The starting design was an antibody Fv, a paired heavy-chain and light-chain variable domain, modelled against the enamine deaminase RidA from Pseudomonadota.

Target sequence: MVHKRNNPKSVSIPQNYYQSVEVEEGARFLFVAGQTGVALDGSVADGIEEQSKQAFSNMVNILSASGYGLEDVVFMKTFLVSRQDREKYQKVRASIWGDNKPASTFLIVSGLASPDYLVEVECIAAKKF

Starting design: VH: QVQLVQSGAEVKKPGASVKVSCKASGYTHIAYYMHWVRQAPGQRLEWMGWILMLEPNTRYSQKFQDRVTITRDTSTTTAYMELSSLRSEDTAVYYCALQDLFYGERTFHIWGQGTMVTVSS VL: DIVMTQSPDSLAVSLGERATINCKSSQSLFHESIGKNLLAWYQQKPGQPPNLLIYWANRLYSGVPDRFSGSGSGTDFTLTISSLQAEDVAVYYCHQSLDAPRTFGGGTKVEIK

Computed backbone of the complex, before any changes:
Amino acid sequence: MVHKRNNPKSVSIPQNYYQSVEVEEGARFLFVAGQTGVALDGSVADGIEEQSKQAFSNMVNILSASGYGLEDVVFMKTFLVSRQDREKYQKVRASIWGDNKPASTFLIVSGLASPDYLVEVECIAAKKF
Amino acid sequence: QVQLVQSGAEVKKPGASVKVSCKASGYTHIAYYMHWVRQAPGQRLEWMGWILMLEPNTRYSQKFQDRVTITRDTSTTTAYMELSSLRSEDTAVYYCALQDLFYGERTFHIWGQGTMVTVSS
Amino acid sequence: DIVMTQSPDSLAVSLGERATINCKSSQSLFHESIGKNLLAWYQQKPGQPPNLLIYWANRLYSGVPDRFSGSGSGTDFTLTISSLQAEDVAVYYCHQSLDAPRTFGGGTKVEIK
């Protein structure tokens, strides 16, 4: 099942996300809690690149546990604590999705739940099983 | 077009180690598991372990856990499987197999061509 | 470890006739969260790696001819080739992805009668 991803001509065409994603009728939703750069053993990865890879690894493993794949992600939010980390984060993100990007919100926030966290990502997935 | 290209055949003596490479050509993302599966002559396929290319999370079959190390290099899109303390029963074709996490099916979507490893005295 | 048992070990089928391969697992392959049986079928021709045919017991993989079909649930599964073609001569393996270690059946060699 493939959701319809849109960039209408009436708005700008983004590089790292789609303006909208339409969910197919009868799809089952999965809400993935925000993921940080914390590994299974509780350690926090060093720096924005490794924290971003860890956070996405956590997200992918949660999706896989319920039979969802990255193609099923329809919406994603990104929270960074430093504007300086934006380029490095976006490079990691691009290596994950390629052309099959979700709709997205990206924010710079004053902090996350721990001062060690540089990034948090959450998503919504939908799939017709 | 995605292809998995493995390193060439190897002949080893008992007690040596072998390291087989598997390069994913034409892949545009790193959200996938690379699995290693071997097949001894006339025998069934035997799963050895996996690595997540995005983040080096590994899982090994208990049978091989003491002798296998799976690693990866994302800059070259290459995974490696090293098997140490080789024995004659390790003679097999070693395959890499890709489980693409774009899909939730847990299947091996793409396979390498296989690397024959022969262990003989 | 989940043991996968295939039958028969080999079979010979006339061109255009139906071939049936059975696979039994030592425990149920049903995944409660996914809601599917995590059983796949692979085809392997001599000197080649396996190719995916069927996933989730009965879903046809993209590009696979529709003469291939899968059925079954729990512990008992079947691969059917409705009208055997010459290019279907191969060894067929069932595979479970419910638990690690991922395990395969012993294979079924299909030949032309």

Residues are numbered sequentially along each chain, not by an antibody scheme. All structures and outcomes were computed rather than measured, so each change in binding is a model's estimate of the variant's interface.

The heavy chain lay across the target's helices. Its CDR-H1 met target S95, I96 and N61, while CDR-H2 rested on the stretch from K53 to S57. In CDR-H3, heavy-chain L101 and F102 formed backbone hydrogen bonds with target L70 and E71. The light chain reached target R28, S66, G67 and F129 through CDR-L1 and CDR-L2. Each design below was built on the reference, meaning the best design up to that point, and compared with it.

## Design 1: heavy-chain Y33R

Heavy-chain Y33, in CDR-H1, donated or accepted a hydrogen bond with target N61. Judged against the reference, the Y33R variant's predicted hold on the target was far looser. The model could not place it reliably, so its contacts were unknown. Arginine can also form hydrogen bonds, but a flexible, charged chain may be a poor substitute for a rigid ring here.

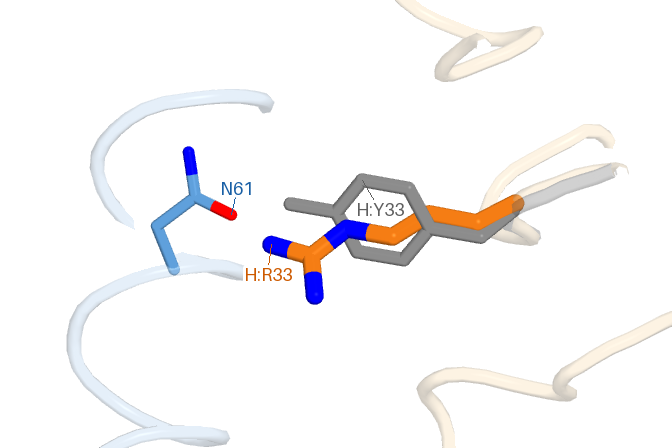
Heavy-chain Y33R near target N61, with the variant laid onto the earlier design's pose, the old side chain gray, the new one orange and target residues blue. Throughout, dashed lines are the polar contacts of just the one model drawn; the text goes by what most predictions agree on, which may be fewer bonds.

## Design 2: light-chain L38R

Light-chain L38, in CDR-L1, had no consistent contact with the target. The predicted effect of L38R on binding was strongly unfavorable. No dependable pose emerged, leaving no contacts to explain the loss. The loop, as it then stood, may have accommodated the added charge poorly.

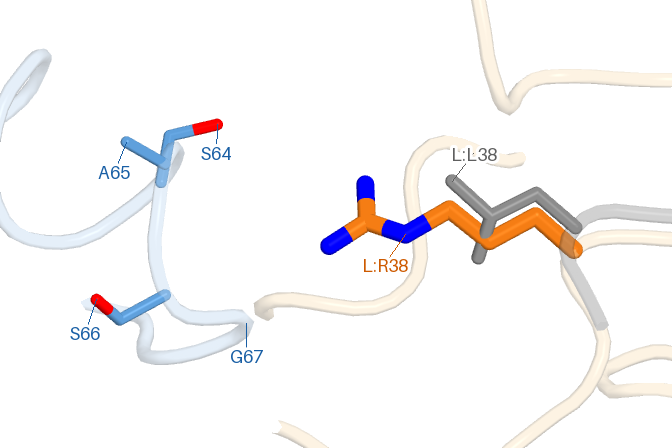
Light-chain L38R with target S64, A65, S66 and G67.

## Design 3: heavy-chain Y103K

Heavy-chain Y103, in CDR-H3, packed against target E71. The Y103K variant was predicted to bind more strongly than the reference, and it became the new reference. The lysine still lay against E71 and added a salt bridge to it. This probably helped because lysine's hydrocarbon stem preserves packing while its amine complements the glutamate's charge.

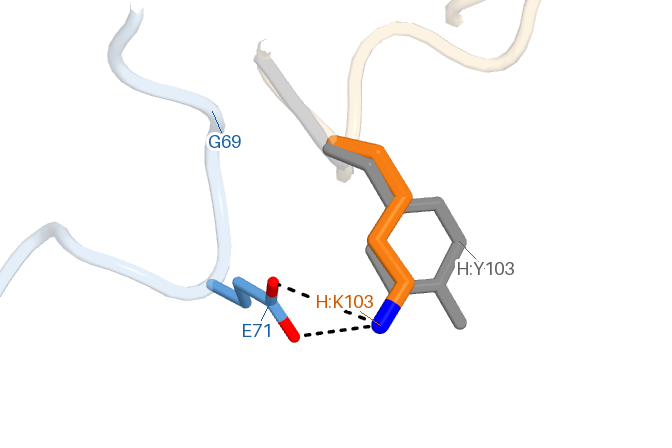
Heavy-chain Y103K with target G69 and E71.

## Design 4: light-chain L38R

The mutation of light-chain L38, which still made no lasting target contact, was repeated with heavy-chain K103 present. The computed result for binding was a large loss relative to the reference. Again the pose was too uncertain to interpret. The lysine in CDR-H3 was apparently not enough to make this arginine acceptable.

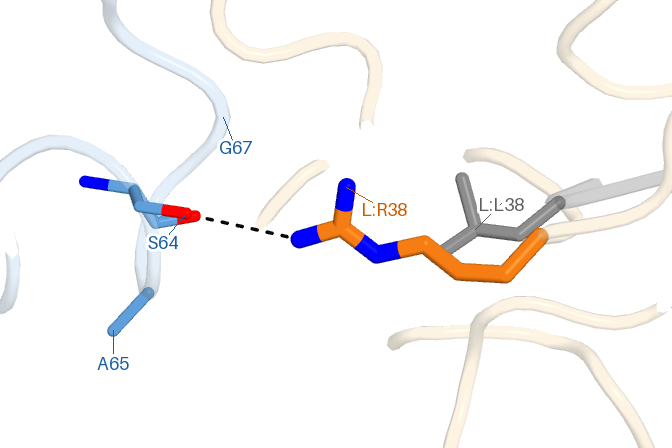
Light-chain L38R with target S64, A65 and G67.

## Design 5: light-chain K36I

Light-chain K36, in CDR-L1, leaned on target F129. Against the reference, K36I won on predicted affinity and was carried forward. The isoleucine had no stable target contact, and light-chain S33 lost its hydrogen bond to target S66, so the contacts did not explain the gain. Removing a positive charge from a loop near target R28 and K127 was one possible cause.

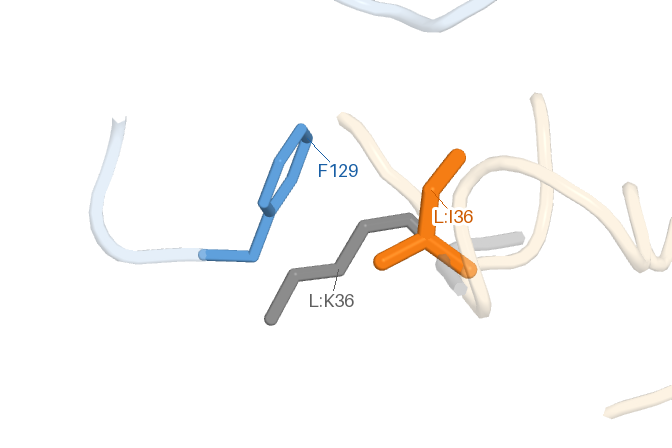
Light-chain K36I with target F129.

## Design 6: heavy-chain T28K and I30L, light-chain L38R

In CDR-H1, heavy-chain T28 only grazed target S95, and I30 shared a backbone hydrogen bond with it. Light-chain L38 had no regular partner on the target. With all three mutations, the complex was expected to be more stable, and this design became the reference.

Heavy-chain K28 made no consistent contact, while L30 kept the backbone bond and also packed on S95. Light-chain R38 formed hydrogen bonds to the backbone of target S64 and A65, at the end of a helix, where exposed carbonyls suit arginine. Heavy-chain R106 gained a hydrogen bond to target S64, and heavy-chain L52 picked up packing on target S57. Light-chain I34 lost contact with target R28 and G67.

No single mutation could be credited. The arginine that had twice been damaging was at least tolerated here, perhaps because nearby light-chain K36 was gone, or because of the heavy-chain changes.

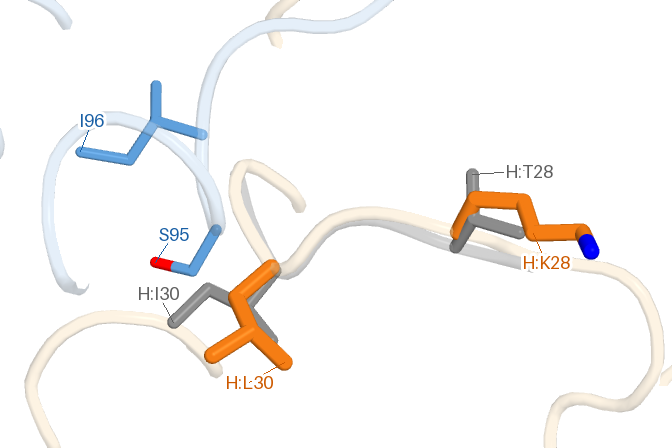
Heavy-chain I30L and T28K with target S95 and I96.

## Design 7: heavy-chain A31F

Heavy-chain A31, in CDR-H1, made only glancing contact with target L70 and I96. The modelled hold of A31F was much weaker than that of the reference. The ring packed on target F56, L70 and I96, but heavy-chain H29 came off I96, L30 lost its backbone bond to S95, and L52 left S57. Although the patch was hydrophobic, the bulk probably pushed the surrounding loops out of place.

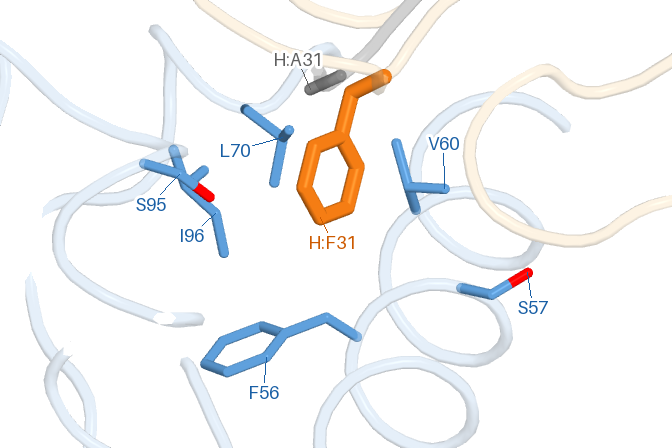
Heavy-chain A31F with target F56, S57, V60, L70, S95 and I96.

## Design 8: heavy-chain L54P and E55G, light-chain W56E

In CDR-H2, heavy-chain L54 packed on target K53, F56 and I96, and E55 on K53. Light-chain W56, in CDR-L2, covered target K127 and F129. Together the mutations were predicted to be very unfavorable for binding.

Heavy-chain P54 retained only I96, G55 made a backbone hydrogen bond to target S57, and light-chain E56 held no steady contact. Lost hydrophobic packing on both chains was the likely cause, though the blame could not be divided among the mutations.

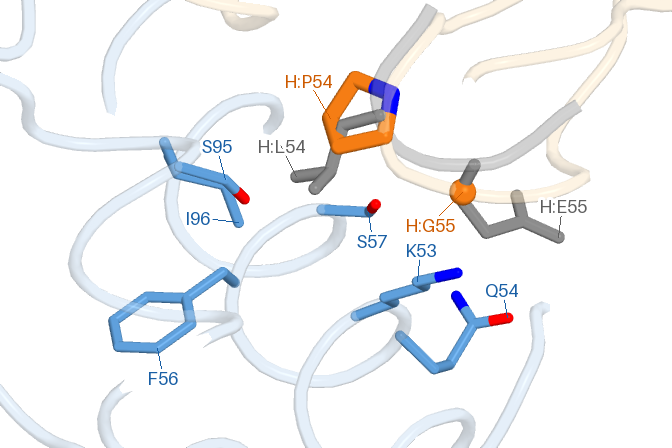
Heavy-chain L54P and E55G with target K53, Q54, F56, S57, S95 and I96.

## Design 9: light-chain S33N

Light-chain S33, in CDR-L1, hydrogen-bonded through its backbone to target R28. The S33N variant seemed, by prediction, to bind about as strongly as the reference and was not kept. Asparagine made the same bond, which suggested that the choice between these small polar side chains mattered little.

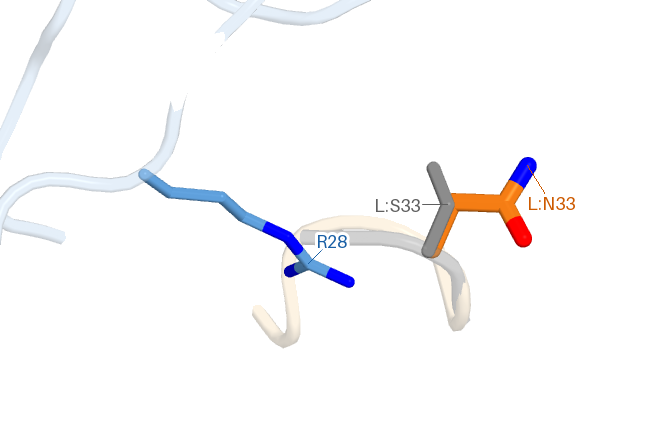
Light-chain S33N with target R28.

## Design 10: heavy-chain H29S

Heavy-chain H29, in CDR-H1, rested against target I96. For H29S, the computed result was a gain in binding, and it replaced the reference. Serine stayed against I96 and added hydrogen bonds to the backbone of target S95 and I96, while heavy-chain F102 lost its contact with I96. A short hydroxyl side chain probably reached the carbonyls near this helix end more easily than the histidine ring could.

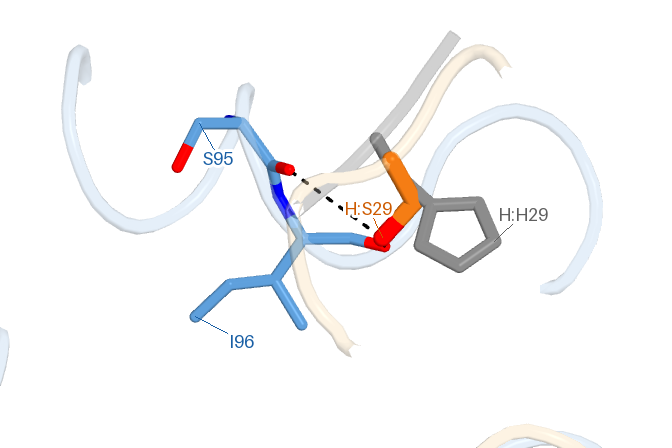
Heavy-chain H29S with target S95 and I96.

## Design 11: heavy-chain Y33R and F102L, light-chain L29V

Heavy-chain Y33 bonded to target N61. Heavy-chain F102 paired its backbone with target L70 and E71 and packed on them, W97 and N100. Light-chain L29, in CDR-L1, had no persistent target contact. The triple variant lost heavily to the reference on predicted affinity.

Heavy-chain R33 still bonded to N61, and L102 kept L70 and E71 but no longer reached W97 or N100. Light-chain V29 stayed clear of the target. Elsewhere, heavy-chain S29 and L30 loosened their hold on S95 and E55 left K53, while heavy-chain L54 gained S57 and light-chain I34 and I36 gained R28 and F129, respectively. Y33R was the leading suspect, given its result alone, but this design did not isolate it.

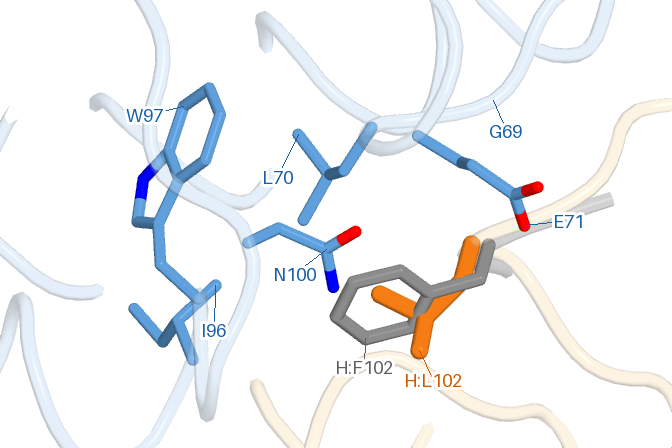
Heavy-chain F102L with target G69, L70, E71, I96, W97 and N100.

## Design 12: heavy-chain E55S

Heavy-chain E55 lay against target K53 and Q54. With E55S, the complex was expected to be about as stable as before, so the reference stood. Serine touched K53 but not Q54. The glutamate had formed no salt bridge with K53, which may be why its charge was dispensable.

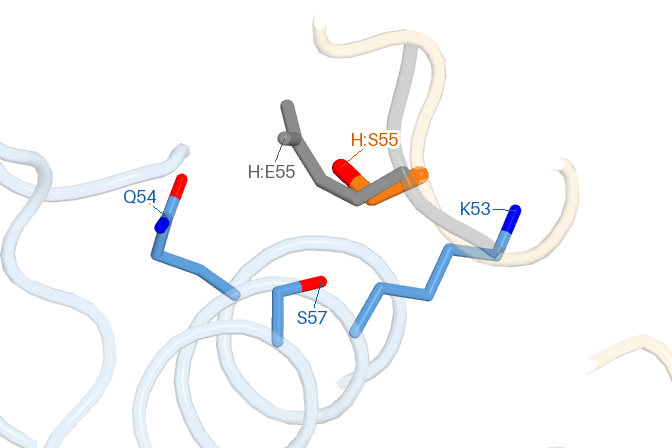
Heavy-chain E55S with target K53, Q54 and S57.

## Design 13: light-chain N58D

Light-chain N58, in CDR-L2, did not reliably touch the target. The predicted hold of N58D was neither firmer nor looser, and the mutation was dropped. Aspartate found no partner either, and heavy-chain E55 slipped off target Q54. The new charge was probably too far from the target to matter.

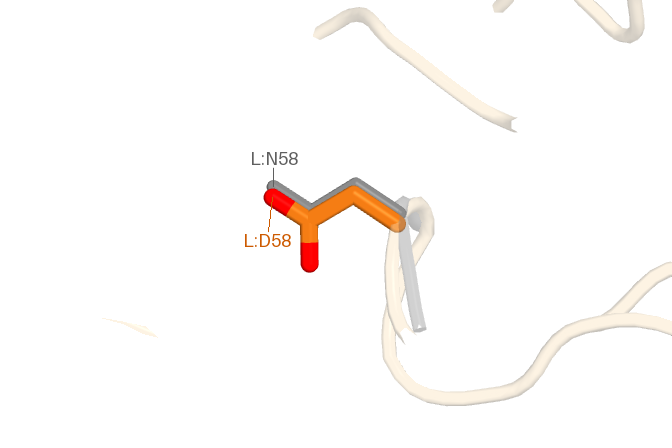
Light-chain N58D, with no target residue close enough to be drawn.

## Design 14: heavy-chain F102M

Heavy-chain F102 had backbone bonds to target L70 and E71 and packed on both, as well as W97 and N100. The predicted effect of F102M on binding was neutral, leaving the reference unchanged. Methionine kept the bonds and packing at L70 and E71 but gave up W97 and N100. Those outer contacts therefore seemed expendable, and their loss alone was unlikely to explain design 11.

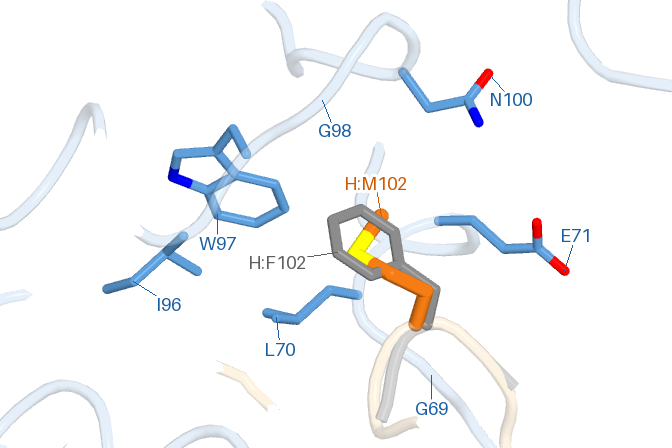
Heavy-chain F102M with target G69, L70, E71, I96, W97, G98 and N100.

## The final design and what the target wants

The best design overall was design 10, which carried heavy-chain T28K, H29S, I30L and Y103K with light-chain K36I and L38R. It was predicted to bind far better than the starting design, with a confidently modelled interface.

Final design: VH: QVQLVQSGAEVKKPGASVKVSCKASGYKSLAYYMHWVRQAPGQRLEWMGWILMLEPNTRYSQKFQDRVTITRDTSTTTAYMELSSLRSEDTAVYYCALQDLFKGERTFHIWGQGTMVTVSS VL: DIVMTQSPDSLAVSLGERATINCKSSQSLFHESIGINRLAWYQQKPGQPPNLLIYWANRLYSGVPDRFSGSGSGTDFTLTISSLQAEDVAVYYCHQSLDAPRTFGGGTKVEIK

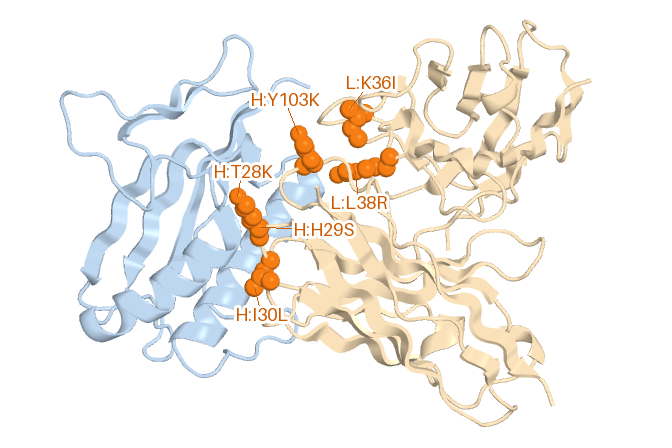
The whole final complex, with the target pale blue, the binder pale orange and the side chains that differ from the start as orange spheres.

The predictions favored a CDR-H3 that paired its backbone with target L70 and E71, with phenylalanine or methionine at heavy-chain 102 and lysine at 103 to meet E71. In CDR-H1, they favored serine at 29 for the backbone of target S95 and I96, an intact backbone bond at 30, a small residue at 31, and tyrosine over arginine at 33. Hydrophobic packing by heavy-chain L54 and light-chain W56 appeared worth keeping, although these were only changed together.

On the light chain, isoleucine was preferred to lysine at 36. Arginine at 38 reached the backbone of target S64, but fared well only alongside other mutations. Light-chain 33 and 58 and heavy-chain 55 tolerated the polar swaps tried. Heavy-chain R72 remained close to the like-charged target K53, an untested liability. The predictions argued against bulk that displaces backbone hydrogen bonds, stripping the hydrophobic contacts, and assuming that a new charge will behave alike in every background.